# Interface substitutions in a minibinder against an AraC effector-binding domain

## The starting complex

The target was an AraC effector-binding domain-containing protein from Thalassotalea marina, possibly represented by a single domain.

Target sequence: MPIEQEKFTVSIINLPDIQVATLRHIGDPNNVMTTVGKFIEWRRQYHTPPSVSDTYNLLYADPDDVEPQDYQFDICAQTDQPIENQDYGVFTQKIAGGRYAMLKFTGPDSQLSYPLSYLYGTWLEQQGHELRDAPCVIKRIKMFPDVPHHLTEIEILLPIN

Starting binder: MSEEERKFYKEKFEELIEYIKELKKNGELNHTVLLEIVTSADSLMYYLDPDEYEEVQEVIKKK

Predicted structure:
């Protein structure tokens, strides 16, 4: 048997297309809160609270390993209807369905390097799966303030062929 | 929203502010952790007054 790595369980699942209302941040991470503020204002203006829509974050690269001009993420809220709002820059997109490697993680994002290192550095190599050209998806399952930060829970969803 | 619910969200707002300050103090507020802060603010600030929203924005945006 190969040397055992971190103790993370990874499941292969199939997802349908997931329609989401999206506000995208591109560029300097120090400006990310301006993007968030626009999304929060959009939610308040149109009465779309997080409690009734699943929250997703899309990551296009390692946030701590890219130049500021390449830093990008999407803040997403699941929706059954297309939502376009030119005043806030919110647009509708689909998280592509298909095969995903799914890893459930409990803990703050300051500890995300552990499950991500396992997934990218160990699991993919040992299993022989290839990544699709699509973002890493984080589904927020339990969030502050419903739970303390150390008990937040996510699904890391990595698109594979 | 009930008075109890409003008090709950106001208390959680203060908790988020303290969490951000603690992360900064410990050198743990990196670009990945910013996403947790963003998500926490997103899940919380829908229920708060605009004045409190602006305070969170200021704390989050401080250099």
């Amino acid at each position: 048997m190969p040397i055992e790595q971190e103790k993370f369980t990874v499941s292969i699942i199939n997802l349908p297309d997931i329609q989401v209302a999206t506000l995208r941040h591109i560029g300097d991470p120090n400006n990310v809160m301006t993007t968030v503020g626009k999304f929060i204002e959009w939610r308040r203006q149109y009465h779309t609270p997080p409690s009734v829509s699943d929250t997703y974050n899309l990551l296009y690269a390692d946030p701590d390993d890219v130049e500021p001009q390449d830093y990008q993420f999407d803040i997403c809220a699941q929706t059954d209807q297309p939502i376009e709002n030119q005043d806030y820059g919110v647009f509708t997109q689909k998280i592509a369905g298909g095969r995903y490697a799914m890893l459930k993680f409990t803990g703050p994002d300051s500890q995300l390097s552990y499950p991500l290192s396992y997934l990218y550095g160990t699991w993919l190599e040992q299993q022989g799966h290839e990544l699709r050209d699509a973002p890493c998806v984080i589904k927020r399952i339990k969030m502050f303030p419903d739970v303390p930060h150390h008990l937040t829970e996510i699904e890391i969803l990595l698109p594979i062929n | 929203m009930s008075e109890e619910e409003r008090k709950f969200y106001k208390e959680k707002f203060e908790e988020l502010i303290e969490y951000i300050k603690e992360l900064k103090k410990n050198g743990e507020l990196n670009h990945t952790v910013l996403l947790e802060i963003v998500t926490s603010a997103d899940s919380l600030m829908y229920y708060l007054d605009p004045d409190e929203y602006e305070e969170v924005q200021e704390v989050i945006k401080k250099k």

All structures and binding outcomes were computed, and none was measured experimentally.

The 63-residue binder had three helices. Helix 1 lay against the target loop carrying Phe144, Pro145 and His149. Helix 2 supplied most of the interface, running from the target's Pro29 and Asp64, across Asn57 and Phe73, to Arg43 and Arg44. Helix 3 rested on the target helix bearing Met33 and Ile40. Each candidate was compared with its parent, the best design up to that point. Substitutions always refer to the binder.

## The central face of helix 2

The first candidate carried Thr39→Leu/Lys61→Tyr. Thr39 had hydrogen-bonded to target Asn57 and touched Arg140 and Met143, while Lys61 had no steady partner. Predicted affinity fell sharply. Leu39 lost the hydrogen bond, and although Tyr61 reached target Asn30 and Met33, binder His31 lost its bonds to target Pro63 and Asp64. Leucine may have been too bulky for this partly polar site.

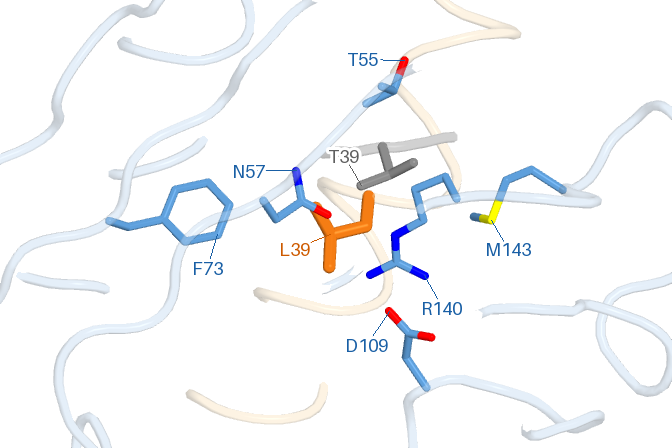
Thr39→Leu near target Asn57, Arg140 and Met143, with the old side chain gray, the new one orange and target residues blue. Throughout, dashed lines are the polar contacts of just the one model drawn; a bond that most other predictions lack is treated as absent in the text.

Val33→Ala/Lys62→Ser altered a residue resting on target Ser110 and another with no stable contact. Predicted affinity rose, and this candidate became the parent. Ala33 still met Ser110, while binder Thr32 reached target Asp109 and binder Lys61 bonded to target Asn31. The smaller side chain may have let helix 2 settle closer.

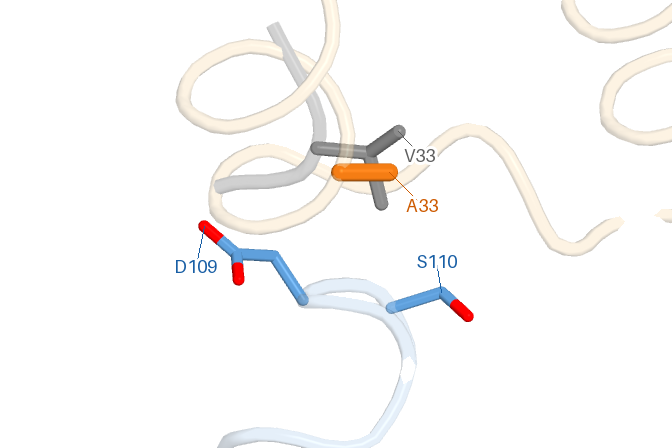
Val33→Ala beside target Asp109 and Ser110.

Next came Glu15→Asn/Glu36→Phe/Val38→Ser/Asp42→Glu. On the target, Glu15 had touched Phe144, Glu36 had bonded to His149 but lay near the like-charged Asp109, Val38 had met Val32, Val36 and Phe73, and Asp42 had paired with Arg43. The set raised predicted affinity and was carried forward. Phe36 nestled among target Phe73, Leu112 and Ile138, and Glu42 kept the salt bridge while reaching target Val36 and Ile40. Asn15 bonded to target His149, and Ser38 met target Val32 and Met33. Trading charge repulsion for hydrophobic burial at position 36 plausibly helped, although no substitution was isolated.

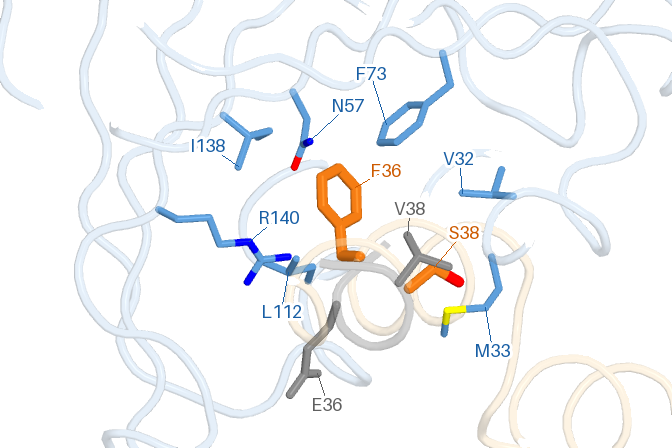
Glu36→Phe and Val38→Ser with target Val32, Met33, Phe73, Leu112 and Ile138.

In Thr32→Gly/Glu42→Arg/Leu44→Phe/Met45→Tyr, the threonine had only grazed the target and the glutamate had paired with target Arg43. Leu44 had rested on target Phe144 and Pro145, and Met45 on target Met33, Val36 and Ile40. A large fall in predicted affinity followed. Both new aromatic residues kept those partners, but Arg42 lost the salt bridge and met target Thr55 instead. Reversing the charge beside Arg43 was a likely cost.

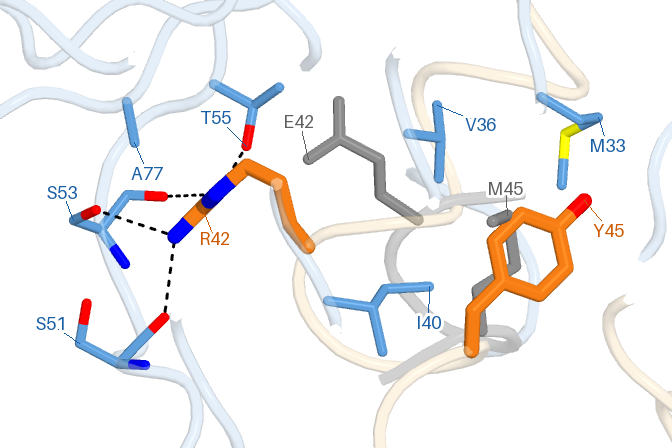
Glu42→Arg and Met45→Tyr with target Met33, Val36, Ile40 and Thr55.

Phe8→Ile/Ile37→Ala/Met45→Arg/Lys61→Arg changed Phe8's contact with target Pro145 and Met45's with the Met33 patch, along with marginal contacts of Ile37 at target Asp109 and Lys61 at target Asn30 and Asn31. Predicted affinity dropped steeply, and the model could not place the binder reliably. A charge on the hydrophobic patch may have contributed, but there were no dependable contacts to show it.

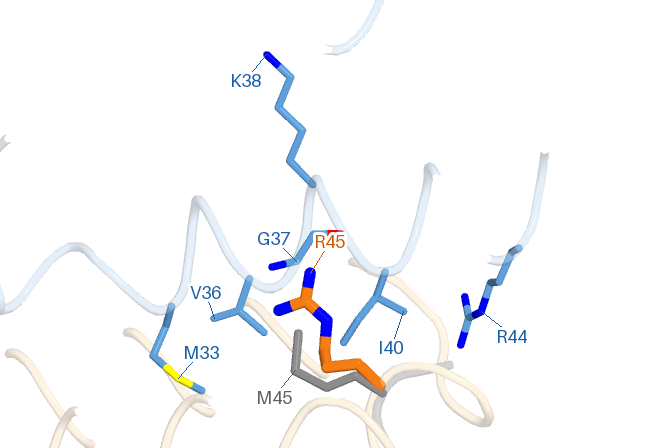
Met45→Arg near target Met33, Val36 and Ile40.

## The ends of helix 2 and their neighbors

Asn15→Glu/Tyr19→Leu/Leu35→Val/Met45→Leu followed. Asn15 and Tyr19 had both met target His149, Leu35 had filled the space among target Pro29, Val32, Pro63, Tyr71 and Phe73, and Met45 had covered the Met33 patch. Predicted affinity was essentially unchanged, so the parent stayed. Glu15 lost the bond to His149, but Val35 kept Tyr71 and Phe73, and Leu45 kept target Met33 and Ile40. Both sites apparently tolerated another aliphatic residue.

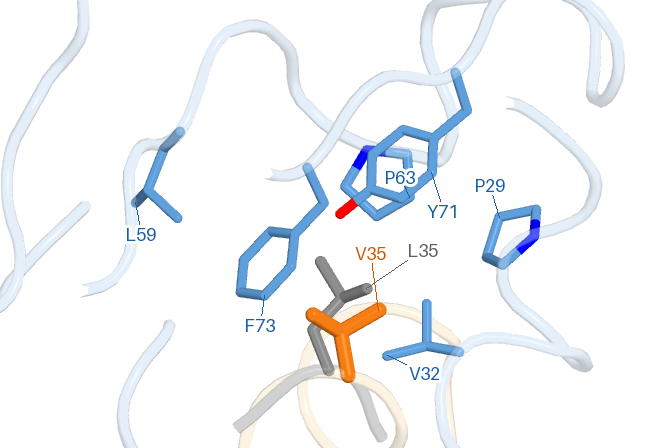
Leu35→Val with target Pro29, Val32, Pro63, Tyr71 and Phe73.

Another candidate combined His31→Lys/Ile37→Val/Thr39→Ala/Ser43→Glu. His31 had bonded to target Asp64 and Thr39 to target Asn57 and Arg140, whereas Ile37 and Ser43 had made only glancing contacts. No clear change in predicted affinity resulted. Lys31 and Ala39 gave up those bonds. Val37 met target Asp109 and Ser110, and Glu43 met target Pro50, Met143 and Pro145, though near the like-charged Asp146. New packing may have offset the losses. Thr39's hydrogen bonds seemed dispensable here, so their loss alone probably did not explain the earlier leucine result.

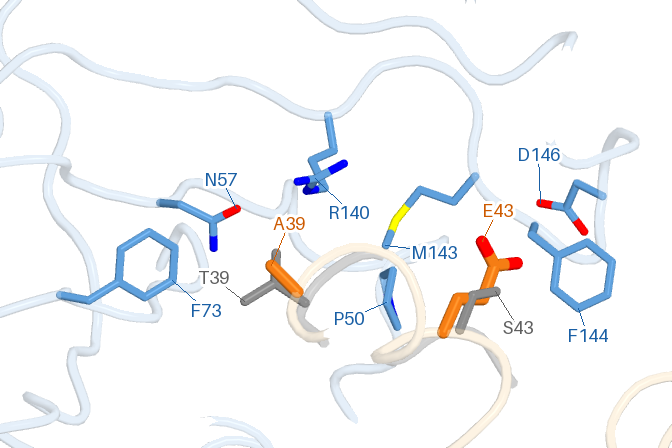
Thr39→Ala and Ser43→Glu with target Pro50, Asn57, Arg140, Met143 and Asp146.

Leu34→Lys/Glu42→Lys/Val56→Thr/Lys61→Arg replaced residues touching target Asn30, Arg43 and Met33, respectively, and a lysine at the fringe. Predicted affinity fell greatly, with no trustworthy binding mode. As with arginine, a positive residue at position 42 may have been repelled by Arg43.

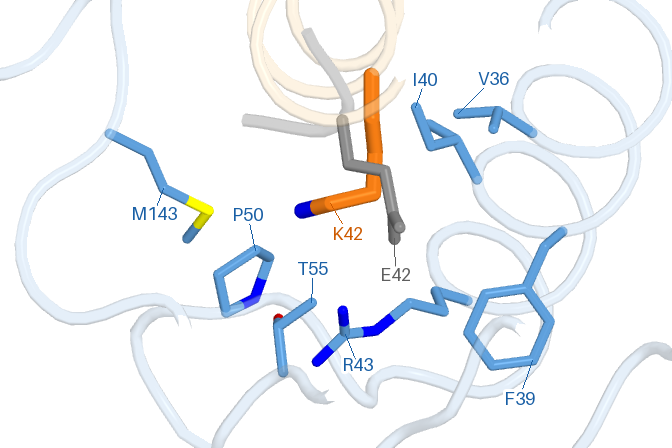
Glu42→Lys near target Val36, Ile40 and Arg43.

Leu35→Ile/Glu42→Leu altered the residue in the target's Tyr71 pocket and the partner of target Arg43. The fall in predicted affinity was again large. Ile35 retained target Pro63, Tyr71 and Phe73, and Leu42 retained target Val36 and Ile40 without the salt bridge. Since valine had been tolerated at position 35, the missing charge was the likelier cause.

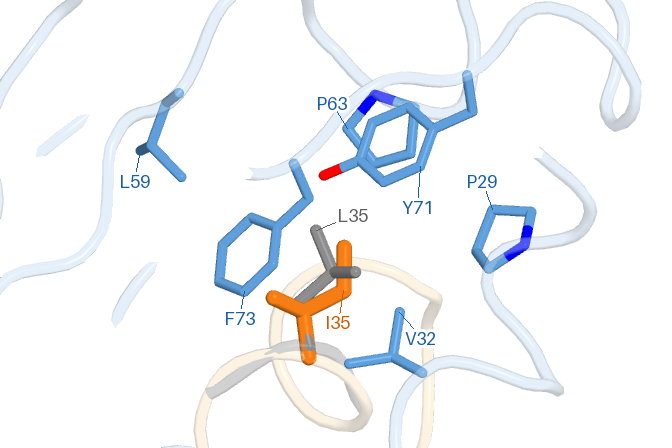
Leu35→Ile with target Pro29, Pro63, Tyr71 and Phe73.

## The hydrophobic pockets and the Phe144 loop

Phe8→Glu/Leu35→Tyr/Phe36→Trp/Ile37→Met changed the contact with target Pro145, both pocket residues beside target Phe73, and a slight contact with target Asp109. Predicted affinity plunged, and the binder's position became uncertain. Larger rings at positions 35 and 36 may have overfilled the pockets.

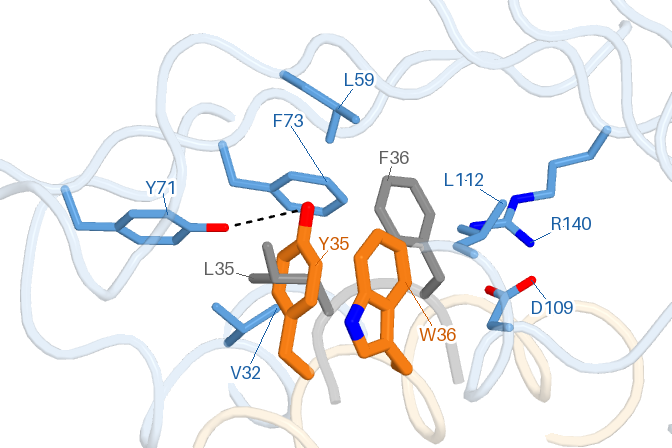
Phe36→Trp and Leu35→Tyr near target Tyr71, Phe73 and Leu112.

Before Tyr9→Trp/Ser40→His/Leu48→Trp/Lys61→Ile, Tyr9 had touched target Pro145, Ser40 had bonded to target Asp109, the Leu48 backbone had bonded to target Arg44, and Lys61 had been peripheral. This candidate lowered predicted affinity. His40 bonded to target Asp109, Phe144, His149 and Thr152, yet Trp48 lost the Arg44 bond, and binder Phe8, Leu23 and His31 each lost packing. The added bulk at position 40 may have shifted the binder.

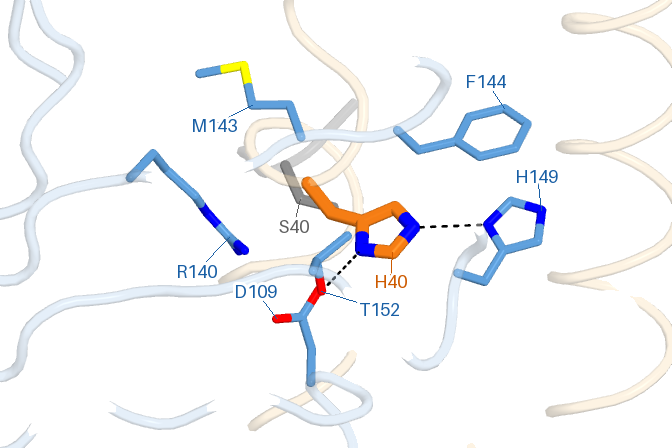
Ser40→His with target Asp109, Phe144, His149 and Thr152.

Tyr19→Met/His31→Lys/Leu34→Ile/Ser40→Gly involved residues contacting target His149, Asp64, Asn30 and Asp109, respectively. Predicted affinity rose, making this the new parent. Met19 and Ile34 kept their partners, Lys31 rested on target Pro29 and Pro63, and binder Thr39 reached target Ile75. The hydrogen bonds at positions 31 and 40 disappeared. Glycine may have eased a tight approach, but the contacts did not clearly explain the gain.

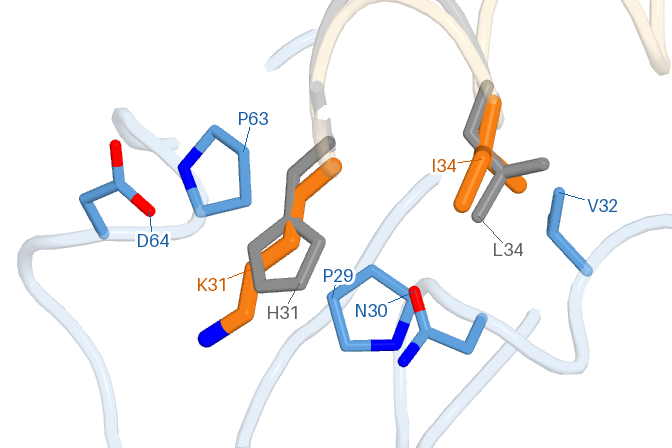
His31→Lys and Leu34→Ile with target Pro29, Asn30, Pro63 and Asp64.

Leu35→Val/Ser43→His modified the residue in the target's Tyr71 pocket and a serine touching target Pro50 and Met143. Predicted affinity held about level, and the parent was retained. Val35 lost target Val32 and Pro63, while His43 added target Pro145 and a bond to Asp146. These effects may have balanced.

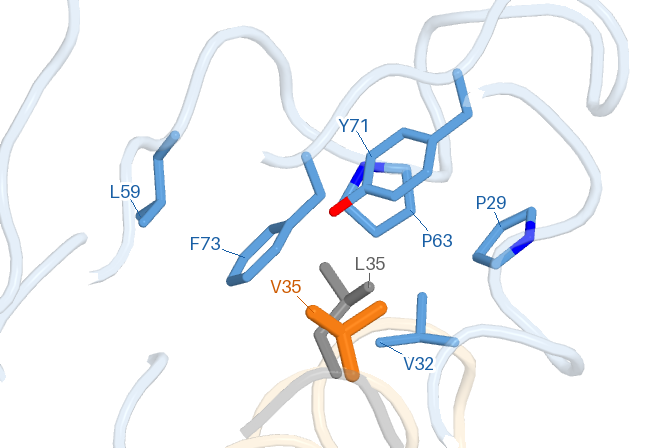
Leu35→Val among target Pro29, Val32, Pro63, Tyr71 and Phe73.

In Gly40→Phe/Gln57→Thr, the glycine had only skimmed the target near Asp109 and Phe144, and the glutamine had bonded to the backbone of target Asn30 and Met33. Predicted affinity fell markedly. Phe40 pressed against target Asp109, Phe144, His149 and Thr152, while binder Asn15 lost its hold on that loop and Thr57 lost the backbone bonds. Crowding at position 40 would fit the histidine result, although the shorter residue at 57 could also have mattered.

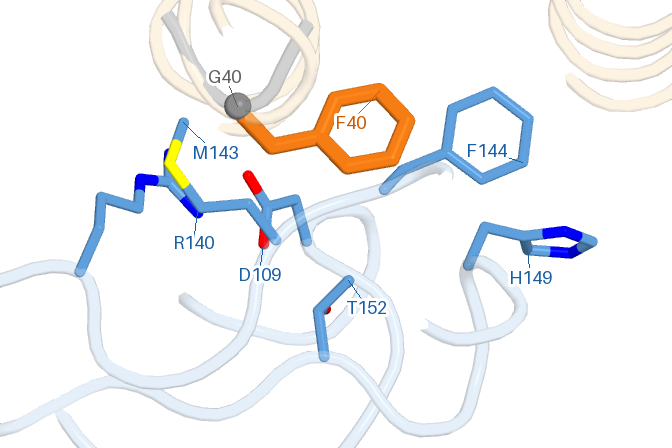
Gly40→Phe with target Asp109, Phe144, His149 and Thr152.

Ala33→Met/Phe36→Glu/Ser38→Glu/Leu44→Val replaced residues lying on the target's Ser110, Leu112 pocket, Met33 and Phe144, respectively. Predicted affinity dropped heavily, and no reliable complex emerged. Returning an acid to position 36 probably sacrificed hydrophobic packing and restored the repulsion from target Asp109, though the other substitutions may have added to the loss.

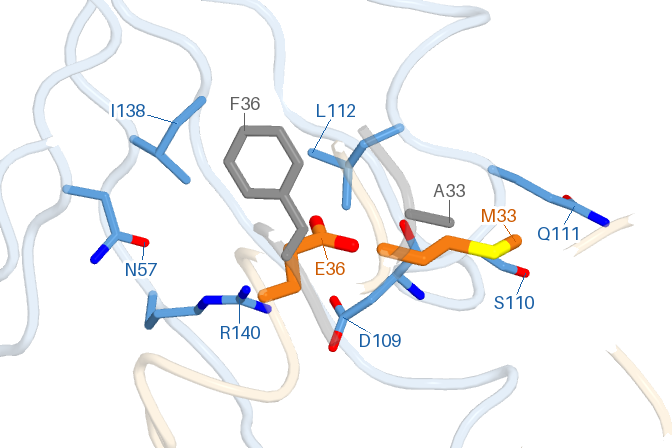
Phe36→Glu and Ala33→Met, laid onto the parent's pose, near target Asp109, Ser110, Leu112 and Ile138.

## The flanking helices and the Arg44 edge

Phe8→Asp/Tyr46→Trp/Tyr53→Leu/Gln57→Leu came next. On the target, Phe8 had touched Pro145, Tyr46 had lain on Arg43, Arg44 and Pro49, Tyr53 had bonded to Glu41, and Gln57 had bonded to the Asn30 and Met33 backbone. Predicted affinity declined. Trp46 added target Ile40 and Pro50, but Asp8 and Leu53 had no steady partners, and Leu57 merely rested on Met33. The losses on both flanks probably outweighed the broader ring contact.

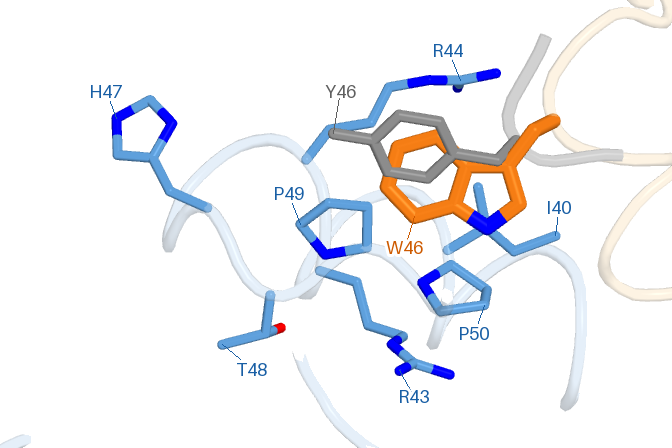
Tyr46→Trp with target Ile40, Arg43, Arg44, Pro49 and Pro50.

Ile37→Ala/Ile60→Ala shortened side chains touching target Ser110 and Met33, respectively. Predicted affinity fell steeply, without a dependable pose. Such modest contacts hardly accounted for this, so the isoleucines may also have supported the binder's own fold.

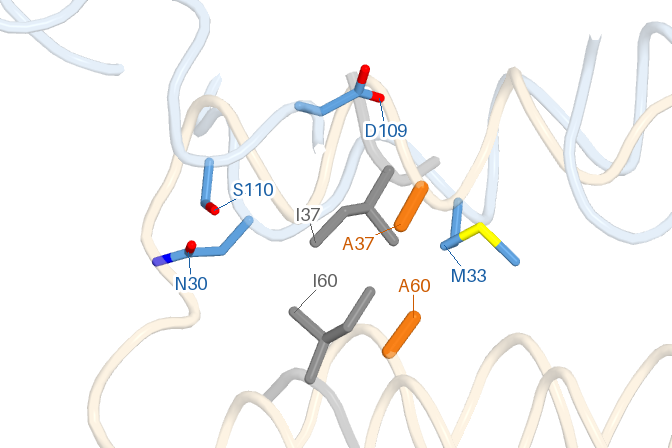
Ile60→Ala and Ile37→Ala near target Met33 and Ser110.

In Leu23→Ile/Phe36→Leu/Tyr46→Glu/Tyr47→Ala, Leu23 had met target Ser110, and Phe36 had contacted target Phe73, Leu112, Leu116 and Ile138. Tyr46 had covered target Arg43, Arg44 and Pro49, while Tyr47 had only brushed that edge. Predicted affinity went down. Leu36 packed against Leu112 alone, and Glu46 kept Pro49 and a backbone bond but no longer lay on the arginines. Poorer filling at both sites was a plausible reason.

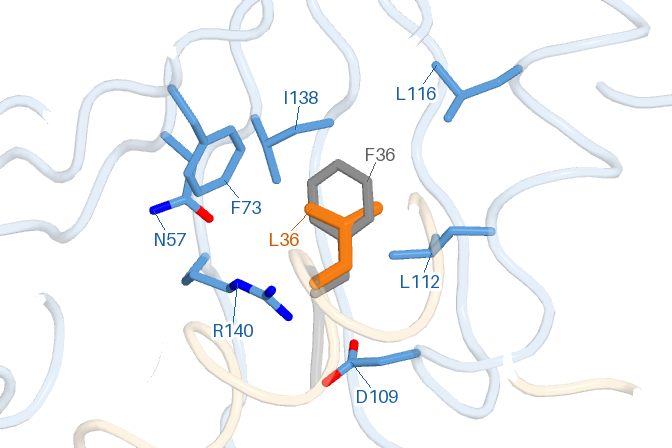
Phe36→Leu with target Phe73, Leu112, Leu116 and Ile138.

Leu16→Asn/Leu23→Ala/Leu48→Glu/Pro50→His changed two weakly contacting residues, Leu16 and Pro50, together with Leu23 on target Ser110 and Leu48, whose backbone bonded to target Arg44. Predicted affinity fell far below the parent's, and the binding mode was unresolved. Removing the leucines may have weakened the helical bundle, which interface contacts could not reveal.

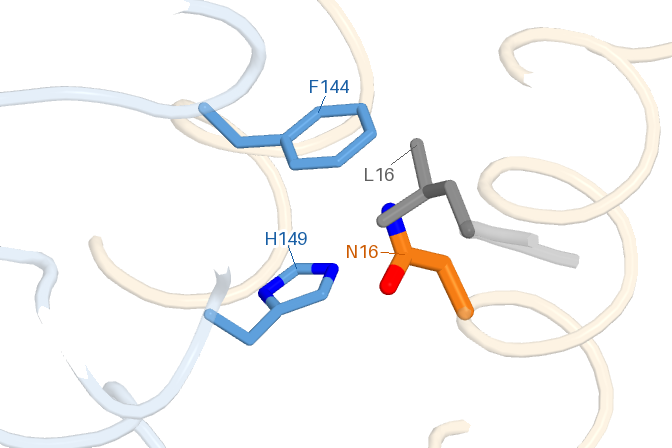
Leu16→Asn near target Phe144 and His149.

## The final design and the target's preferences

The best design was the parent produced by Tyr19→Met/His31→Lys/Leu34→Ile/Ser40→Gly, which also inherited Val33→Ala/Lys62→Ser and Glu15→Asn/Glu36→Phe/Val38→Ser/Asp42→Glu. Its predicted affinity was far above that of the starting design, and its interface was modelled with confidence.

Final binder: MSEEERKFYKEKFENLIEMIKELKKNGELNKTAILFISTGAESLMYYLDPDEYEEVQEVIKSK

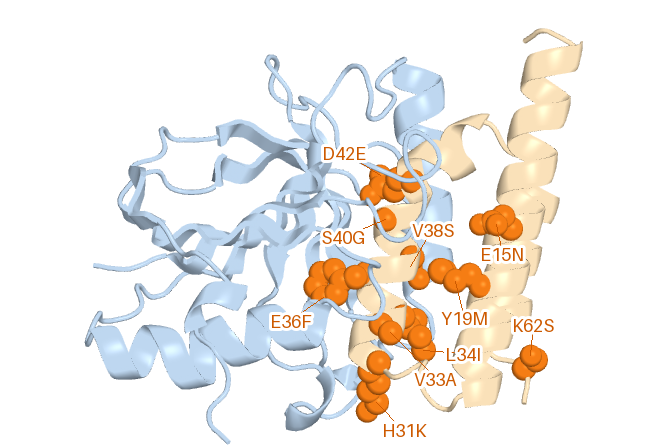
The whole final complex, with the target pale blue, the binder pale orange and side chains that differ from the start shown as orange spheres.

Because substitutions were always combined, the preferences at single positions remain inferences. The predictions favored an interface carried by helix 2, with phenylalanine at position 36 against target Phe73, Leu112, Leu116 and Ile138, and glutamate at 42 paired with target Arg43. Leucine or valine suited position 35 beside target Tyr71, and methionine or leucine suited 45 on target Met33 and Ile40. Small residues were favored at 33, 39 and 40, while 43 tolerated larger polar ones.

On the flanks, the predictions favored retaining the binder's Phe8 on target Pro145, Tyr46 on the target arginines, and the hydrogen bonds of Tyr53 and Gln57. They disfavored candidates with a positive or nonpolar residue at 42, a ring at 35 or 40, a replacement for Phe36, or alanine or polar residues in place of the binder's Leu16, Leu23, Ile37 and Ile60.